Biochemist: The target is a DUF190 domain-containing protein from Bacteroidota, and the binder is a nanobody.

Target: MLQAQIYIDKDDLFQAKPLYEFIMQFLVQNNIKGATAFTGIMGFGINQRIKRPNQIFSFDDPPMMITFIDEDEKVRTVLKMLRDKYKGGLIITNSVDQIDA

Starting nanobody: QWQLVESGGGLVQAGGSLRLSCTASGFTFSENGMLWYRQTAGNEREWVAFIDKDGDTNEAKSVKGRFTISRDNAKNTVYLQMNSLKPEDTAVYYCATLLVSPNGDSTLHWGQGTPVTVSS

A model of the two together, with the target as the first chain:
């Protein structure tokens, strides 16, 4: 199985909607069995400025990560389809083993 | 307004070949990736192949090495070359595209399908 991780900012837009909404709808449309979005309390990128969205009077855009896990081929195909529409963010995958109930 | 019309389906013996075509209109074909799906009776549609707008391809594991997706942007047409066909490949084949509206909503748009029967 592959786990995908998609790193974006919460206030990013895709067309006229929040980017995270576009990505989640996209995953549903492509039959991903489940996905979860996490809001980060801190983050930094290439400019090395630490974002602190929870600080009093902060206007920092919260970092966000969307993750999902599915069959290898399905994850690779869905990510190729996503990259056909959206070029931003950091997208990584890693191999995982599901522990049965 | 948009339309996807598949053709080229039919009856073929195992080990044979078919070439499916899908002609598109009502959207900018060259700026959108194209897909093939298939469906057997009583089951959900299964992804078969994808070609992006730049011509990069990916095929499902079950058909890799046997099926090849290609596109001709001048004809607004996507193809599925199906070789070494097996009875398990019997299905209705659909072309599709994912279109994004100006407000960011994405939807899969489907053709009517073309039936393929592979006899043993």

How does the nanobody sit?

Structural biologist: Mostly against the target's helices. Its CDR1 and CDR2 loops meet target K80, M81, D84 and K85, while CDR3 reaches target F14, K17, F22, Q25 and F26. Numbering is sequential along each chain, with no antibody scheme. Every structure and every effect on binding here is computed from a predicted interface, not measured.

Biochemist: What does L108W do in CDR3?

Structural biologist: Predicted binding is stronger. Leucine only grazes target Q29 and N30, whereas tryptophan hydrogen-bonds to the Q29 backbone and rests on target M81. The larger ring probably bridges the two helices better. Although binder L98 stops packing against target K85, this mutant becomes the running best.

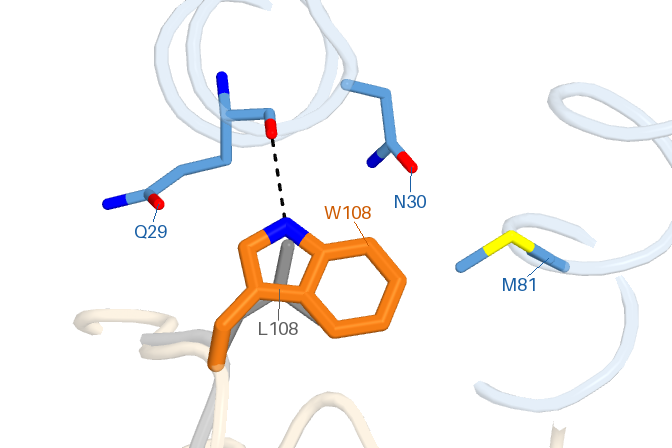
L108W beside target Q29, N30 and M81, with the old side chain gray, the new one orange and target residues blue. The close-ups each come from a single predicted structure, whose polar contacts are dashed; the discussion ignores those that don't recur across predictions.

Biochemist: And W108F?

Structural biologist: It scores about level, so tryptophan stays. Phenylalanine loses the hydrogen bond but lies against target N30 and M81, while a few contacts elsewhere drop away. An aromatic ring reaching M81 may matter more than that bond.

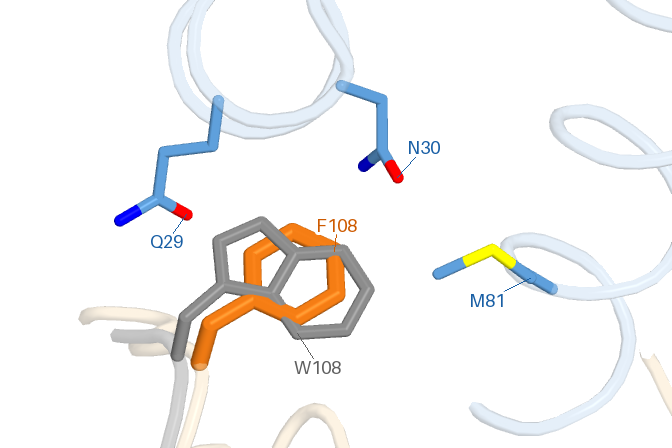
W108F with target Q29, N30 and M81.

Biochemist: What about L98Q, also in CDR3?

Structural biologist: The modelled interaction is essentially unchanged. Like leucine, glutamine contacts target F26 and bonds through its backbone to target K85. It adds hydrogen bonds to target Q29 and N30, which perhaps only repay the cost of taking an amide out of water. Leucine stays.

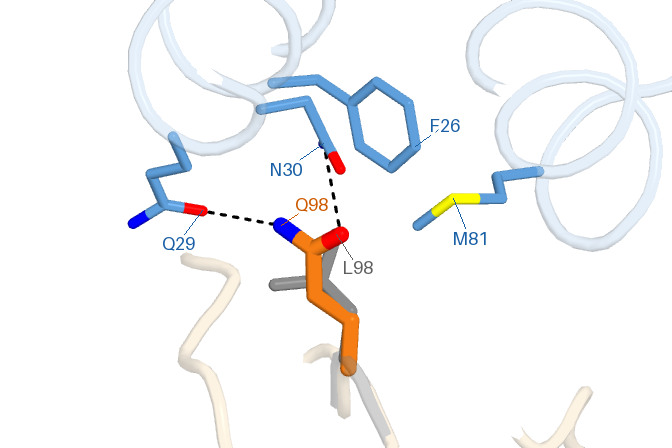
L98Q among target F26, Q29, N30 and M81.

Biochemist: How does N58Y fare in CDR2?

Structural biologist: It scores above the running best and is carried forward. Tyrosine keeps asparagine's contact with target K80 but loses its hydrogen bond to target T77, while binder S106 gains one to target Q25. A ring may suit lysine's long hydrocarbon stem, though the contacts don't clearly explain the gain.

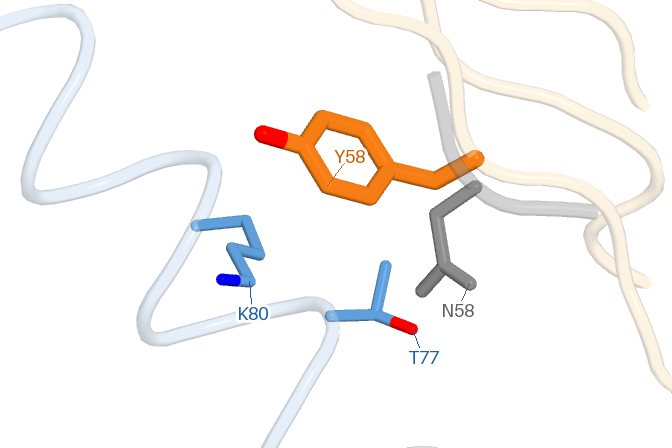
N58Y beside target T77 and K80.

Biochemist: Suppose CDR3 takes G104K and S106I together.

Structural biologist: Predicted binding is far weaker, and the mutant cannot be placed reliably. In the running best, G104 skims target F14, Q15, K17, F22 and Q25, and S106 hydrogen-bonds to target Q25 and Q29. Lysine adds bulk and isoleucine removes a hydroxyl, but this pair doesn't separate their effects.

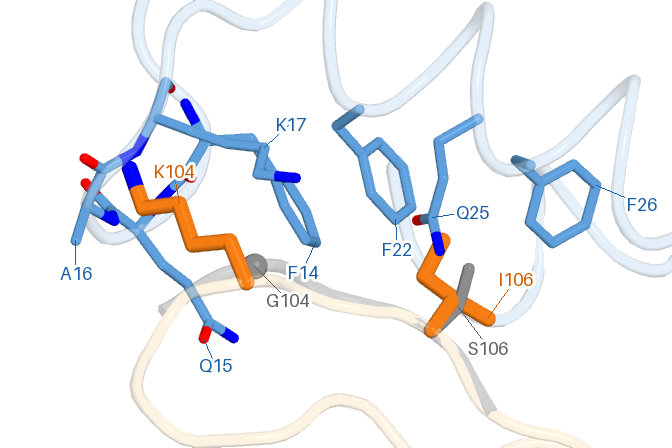
G104K and S106I laid onto the earlier design's pose, near target F14, K17, F22, Q25 and F26.

Biochemist: What happens with V100A?

Structural biologist: The mutant scores far below the running best, with no dependable binding geometry. This CDR3 valine nestles against target F22 and K85, and alanine is probably too short to cover that hydrophobic surface.

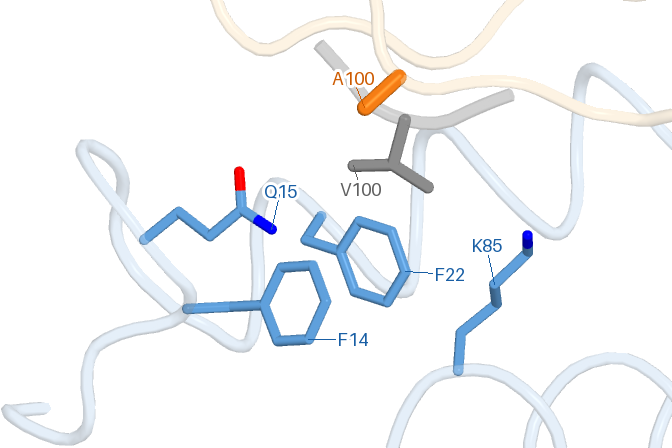
V100A superimposed on the earlier design's pose, with target F14, Q15, F22 and K85.

Biochemist: And W108L, now that Y58 is present?

Structural biologist: The modelled interaction gets much weaker, and the nanobody's position becomes uncertain. Leucine presumably cannot replace tryptophan's contacts with target Q29 and M81, which agrees in direction with the earlier comparison.

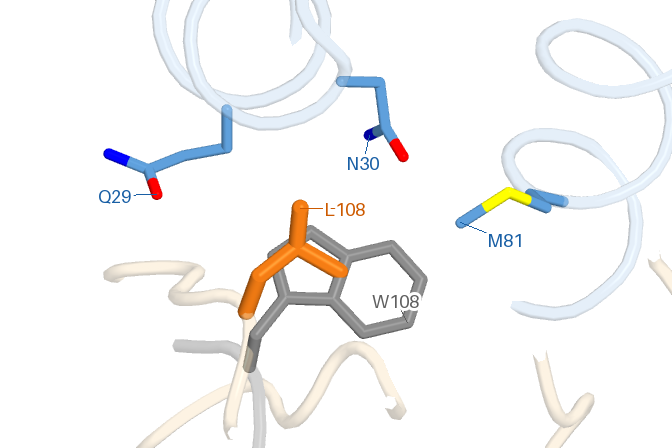
W108L near target Q29, N30 and M81.

Biochemist: How about L98D with G104S?

Structural biologist: Predicted binding is much weaker, with no trustworthy arrangement to inspect. Aspartate would put a charge where leucine meets the ring of target F26, and serine adds a side chain where glycine lies close to the target. Either could be responsible.

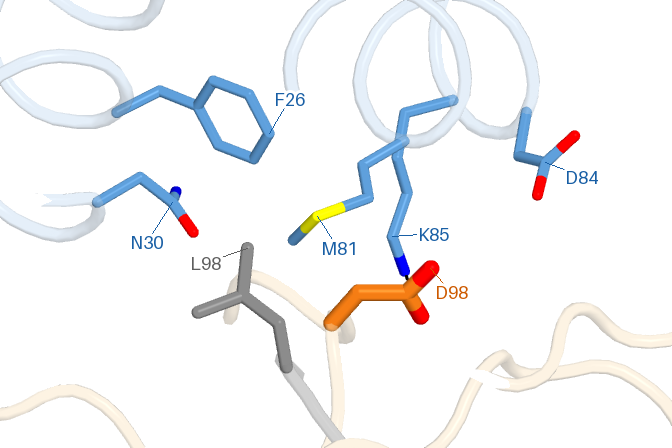
L98D with target F26, N30, M81, D84 and K85.

Biochemist: What does G104K do alone?

Structural biologist: It scores far below the running best and gives no convincing complex, so this replacement is damaging even without S106I. Glycine may fit beside the target's F14 to K17 stretch because it is so small, or allow a CDR3 turn that other residues resist.

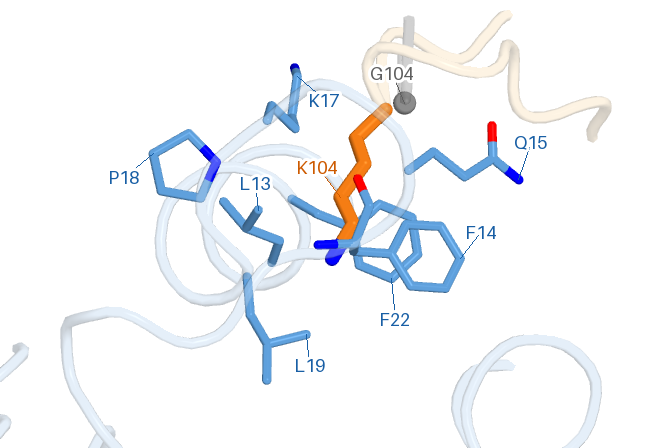
G104K laid onto the earlier design's pose, near target F14, Q15, K17 and F22.

Biochemist: In CDR2, what comes of F50L plus D52K?

Structural biologist: The modelled interaction gets far weaker, leaving the placement unresolved. Binder F50 spans target K80, M81 and D84, and leucine offers less surface. Binder D52 touches the similarly charged D84, so lysine looks attractive on paper, but its own effect cannot be read from this pair.

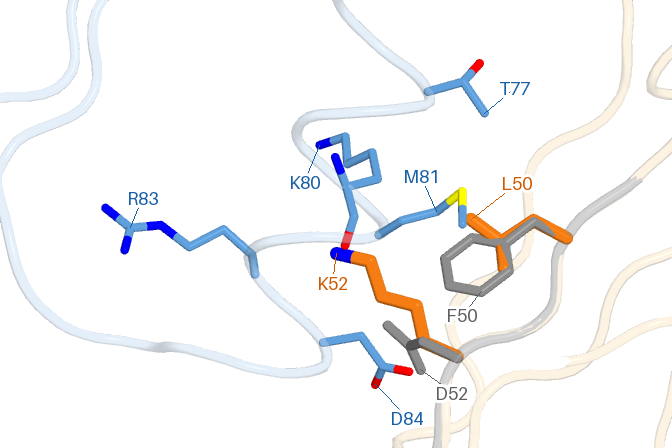
F50L and D52K overlaid on the earlier design's pose, with target K80, M81 and D84.

Biochemist: And L98V?

Structural biologist: Predicted binding is weaker. Valine keeps the backbone bond to target K85 but no longer reaches target F26, and binder S106 loses its bonds to target Q25 while gaining one to Q29. Since leucine and glutamine both reach F26, length seems to count here.

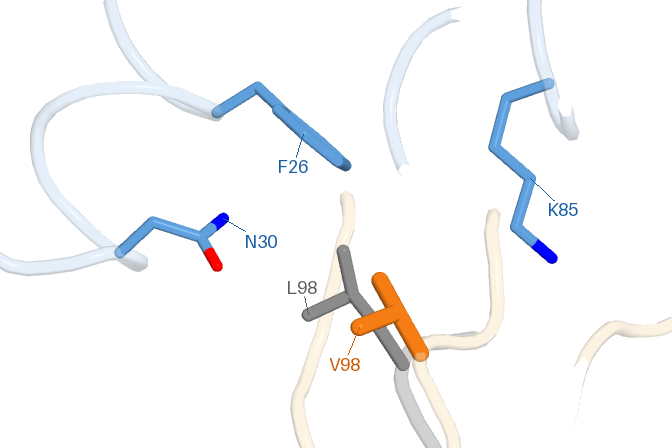
L98V beside target F26, N30 and K85.

Biochemist: What about L35G in CDR1?

Structural biologist: That mutant falls far below the running best and has no reliable docked position. Leucine leans on target M81, so removing its side chain probably leaves a hole beside the methionine.

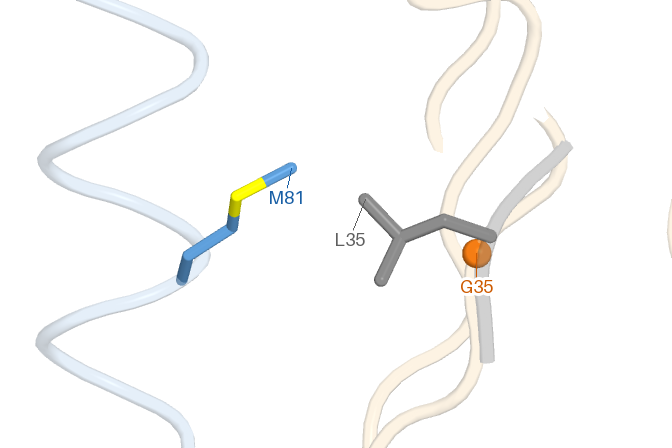
L35G next to target M81.

Biochemist: How do D52R and G104V do together?

Structural biologist: Predicted binding is far weaker, and the new contacts are too uncertain to describe. Arginine reverses the charge facing target D84, while valine puts a branched side chain near target F14. Given G104K, losing glycine is a plausible cause, but neither replacement is isolated.

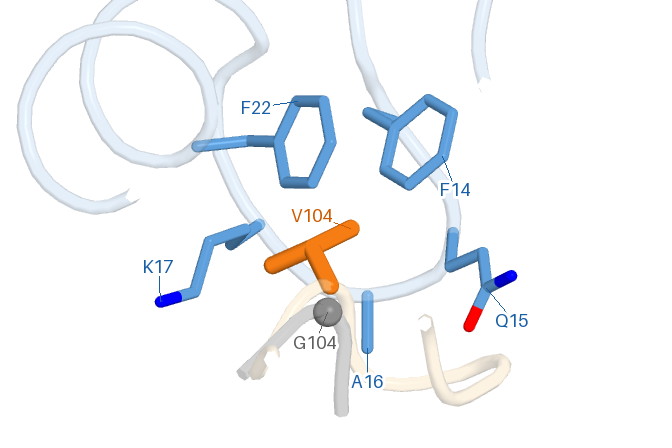
G104V placed on the earlier design's pose, near target F14, Q15, A16, K17 and F22.

Biochemist: What about Y58D with W108T?

Structural biologist: It roughly ties with the running best, which stays. Threonine merely brushes target Q29 and N30, giving up tryptophan's hydrogen bond and packing. Aspartate keeps tyrosine's contact with target K80 and adds a salt bridge to it, so a gain there may offset a loss at 108.

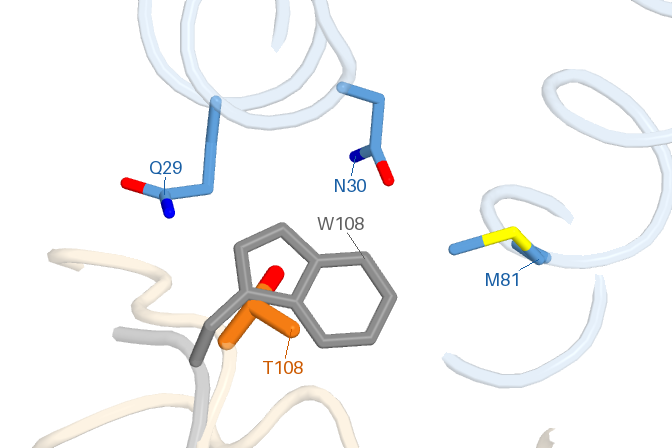
W108T with target Q29, N30 and M81.

Biochemist: And G33Y with W108T?

Structural biologist: The modelled interaction gets weaker. In CDR1, tyrosine keeps glycine's backbone bond to target D84 and adds packing against target M81, D84 and K85. Threonine makes a backbone bond to target Q29 but lacks tryptophan's packing. Binder F50 also loses target D84, and binder V100 loses K85. Tyrosine might displace its neighbours, though either replacement could explain the drop.

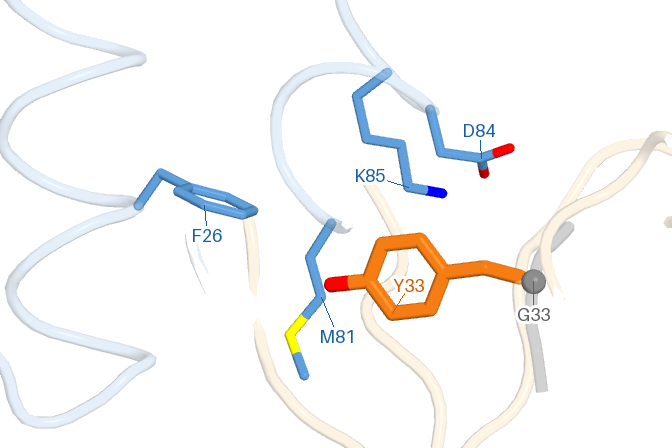
G33Y among target F26, M81, D84 and K85.

Biochemist: What do S101N and N103R do in CDR3?

Structural biologist: Predicted binding is stronger, and both join the running best. Before and after, position 101 only grazes target Q15, and 103 skims target Q15, A16 and K17. Binder S106 gains contact with target F26 and loses a hydrogen bond to Q25. The loop may settle differently, but the replaced residues' contacts don't explain the gain.

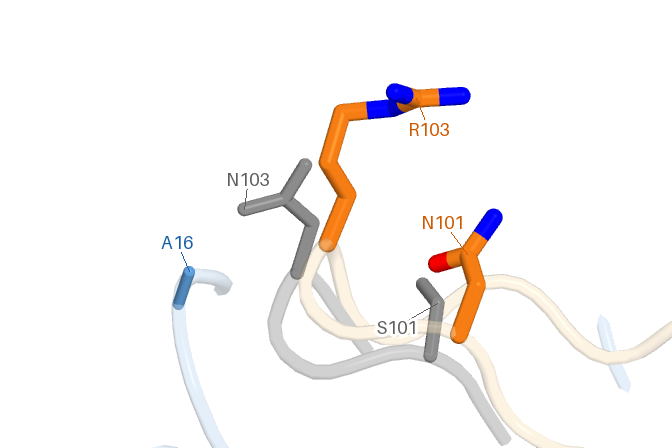
S101N and N103R near target A16.

Biochemist: What about R103K?

Structural biologist: It scores below the running best despite keeping the charge. Lysine, like arginine, hardly meets target Q15, A16 and K17, but binder S106 loses its contact with target F26. That suggests an indirect effect on loop shape.

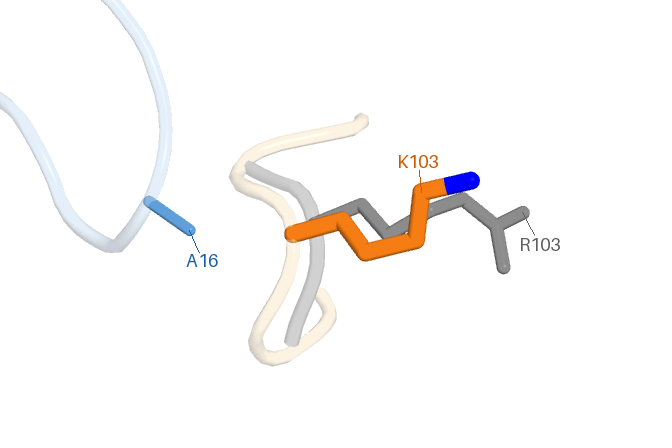
R103K near target A16.

Biochemist: Which design ranks highest overall?

Structural biologist: The one carrying N58Y, S101N, N103R and L108W. It scores far above the start, and its predicted interface is moderately confident.

Its sequence: QWQLVESGGGLVQAGGSLRLSCTASGFTFSENGMLWYRQTAGNEREWVAFIDKDGDTYEAKSVKGRFTISRDNAKNTVYLQMNSLKPEDTAVYYCATLLVNPRGDSTWHWGQGTPVTVSS

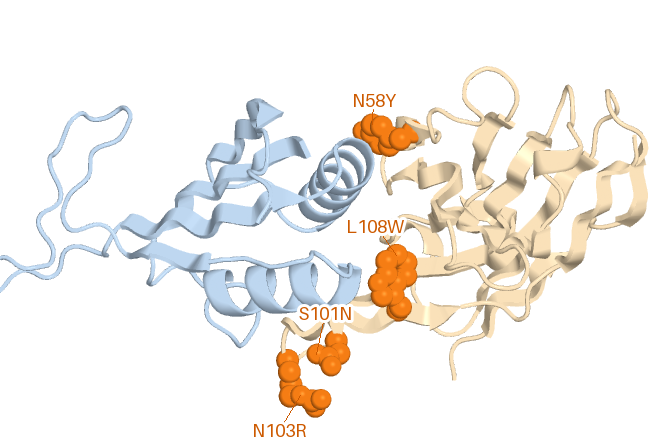
The whole final complex, with the target pale blue, the binder pale orange and side chains that differ from the start as orange spheres.

Biochemist: So what does this target want from a binder?

Structural biologist: The predictions favor hydrophobic cover over target F22, F26 and M81. On the binder, that means valine at 100, leucine at 35, a side chain at 98 long enough to reach F26, and preferably an aromatic ring at 108. Facing target K80, tyrosine at 58 outranks asparagine, and aspartate may be an alternative. In CDR3, N101 and R103 are favored as a pair.

The best design also retains F50 across target K80, M81 and D84, backbone bonds to target Q25, D84 and K85, and a salt bridge from binder D105 to target K17, though their separate contributions are untested. The predictions argue against trimming binder positions 35, 98 or 100, and against lysine at 103. Glycine is safest at 104, since every mutant that replaces it scores far lower. A positive charge at 52 appears only in poorly scoring pairs, so its own effect remains open.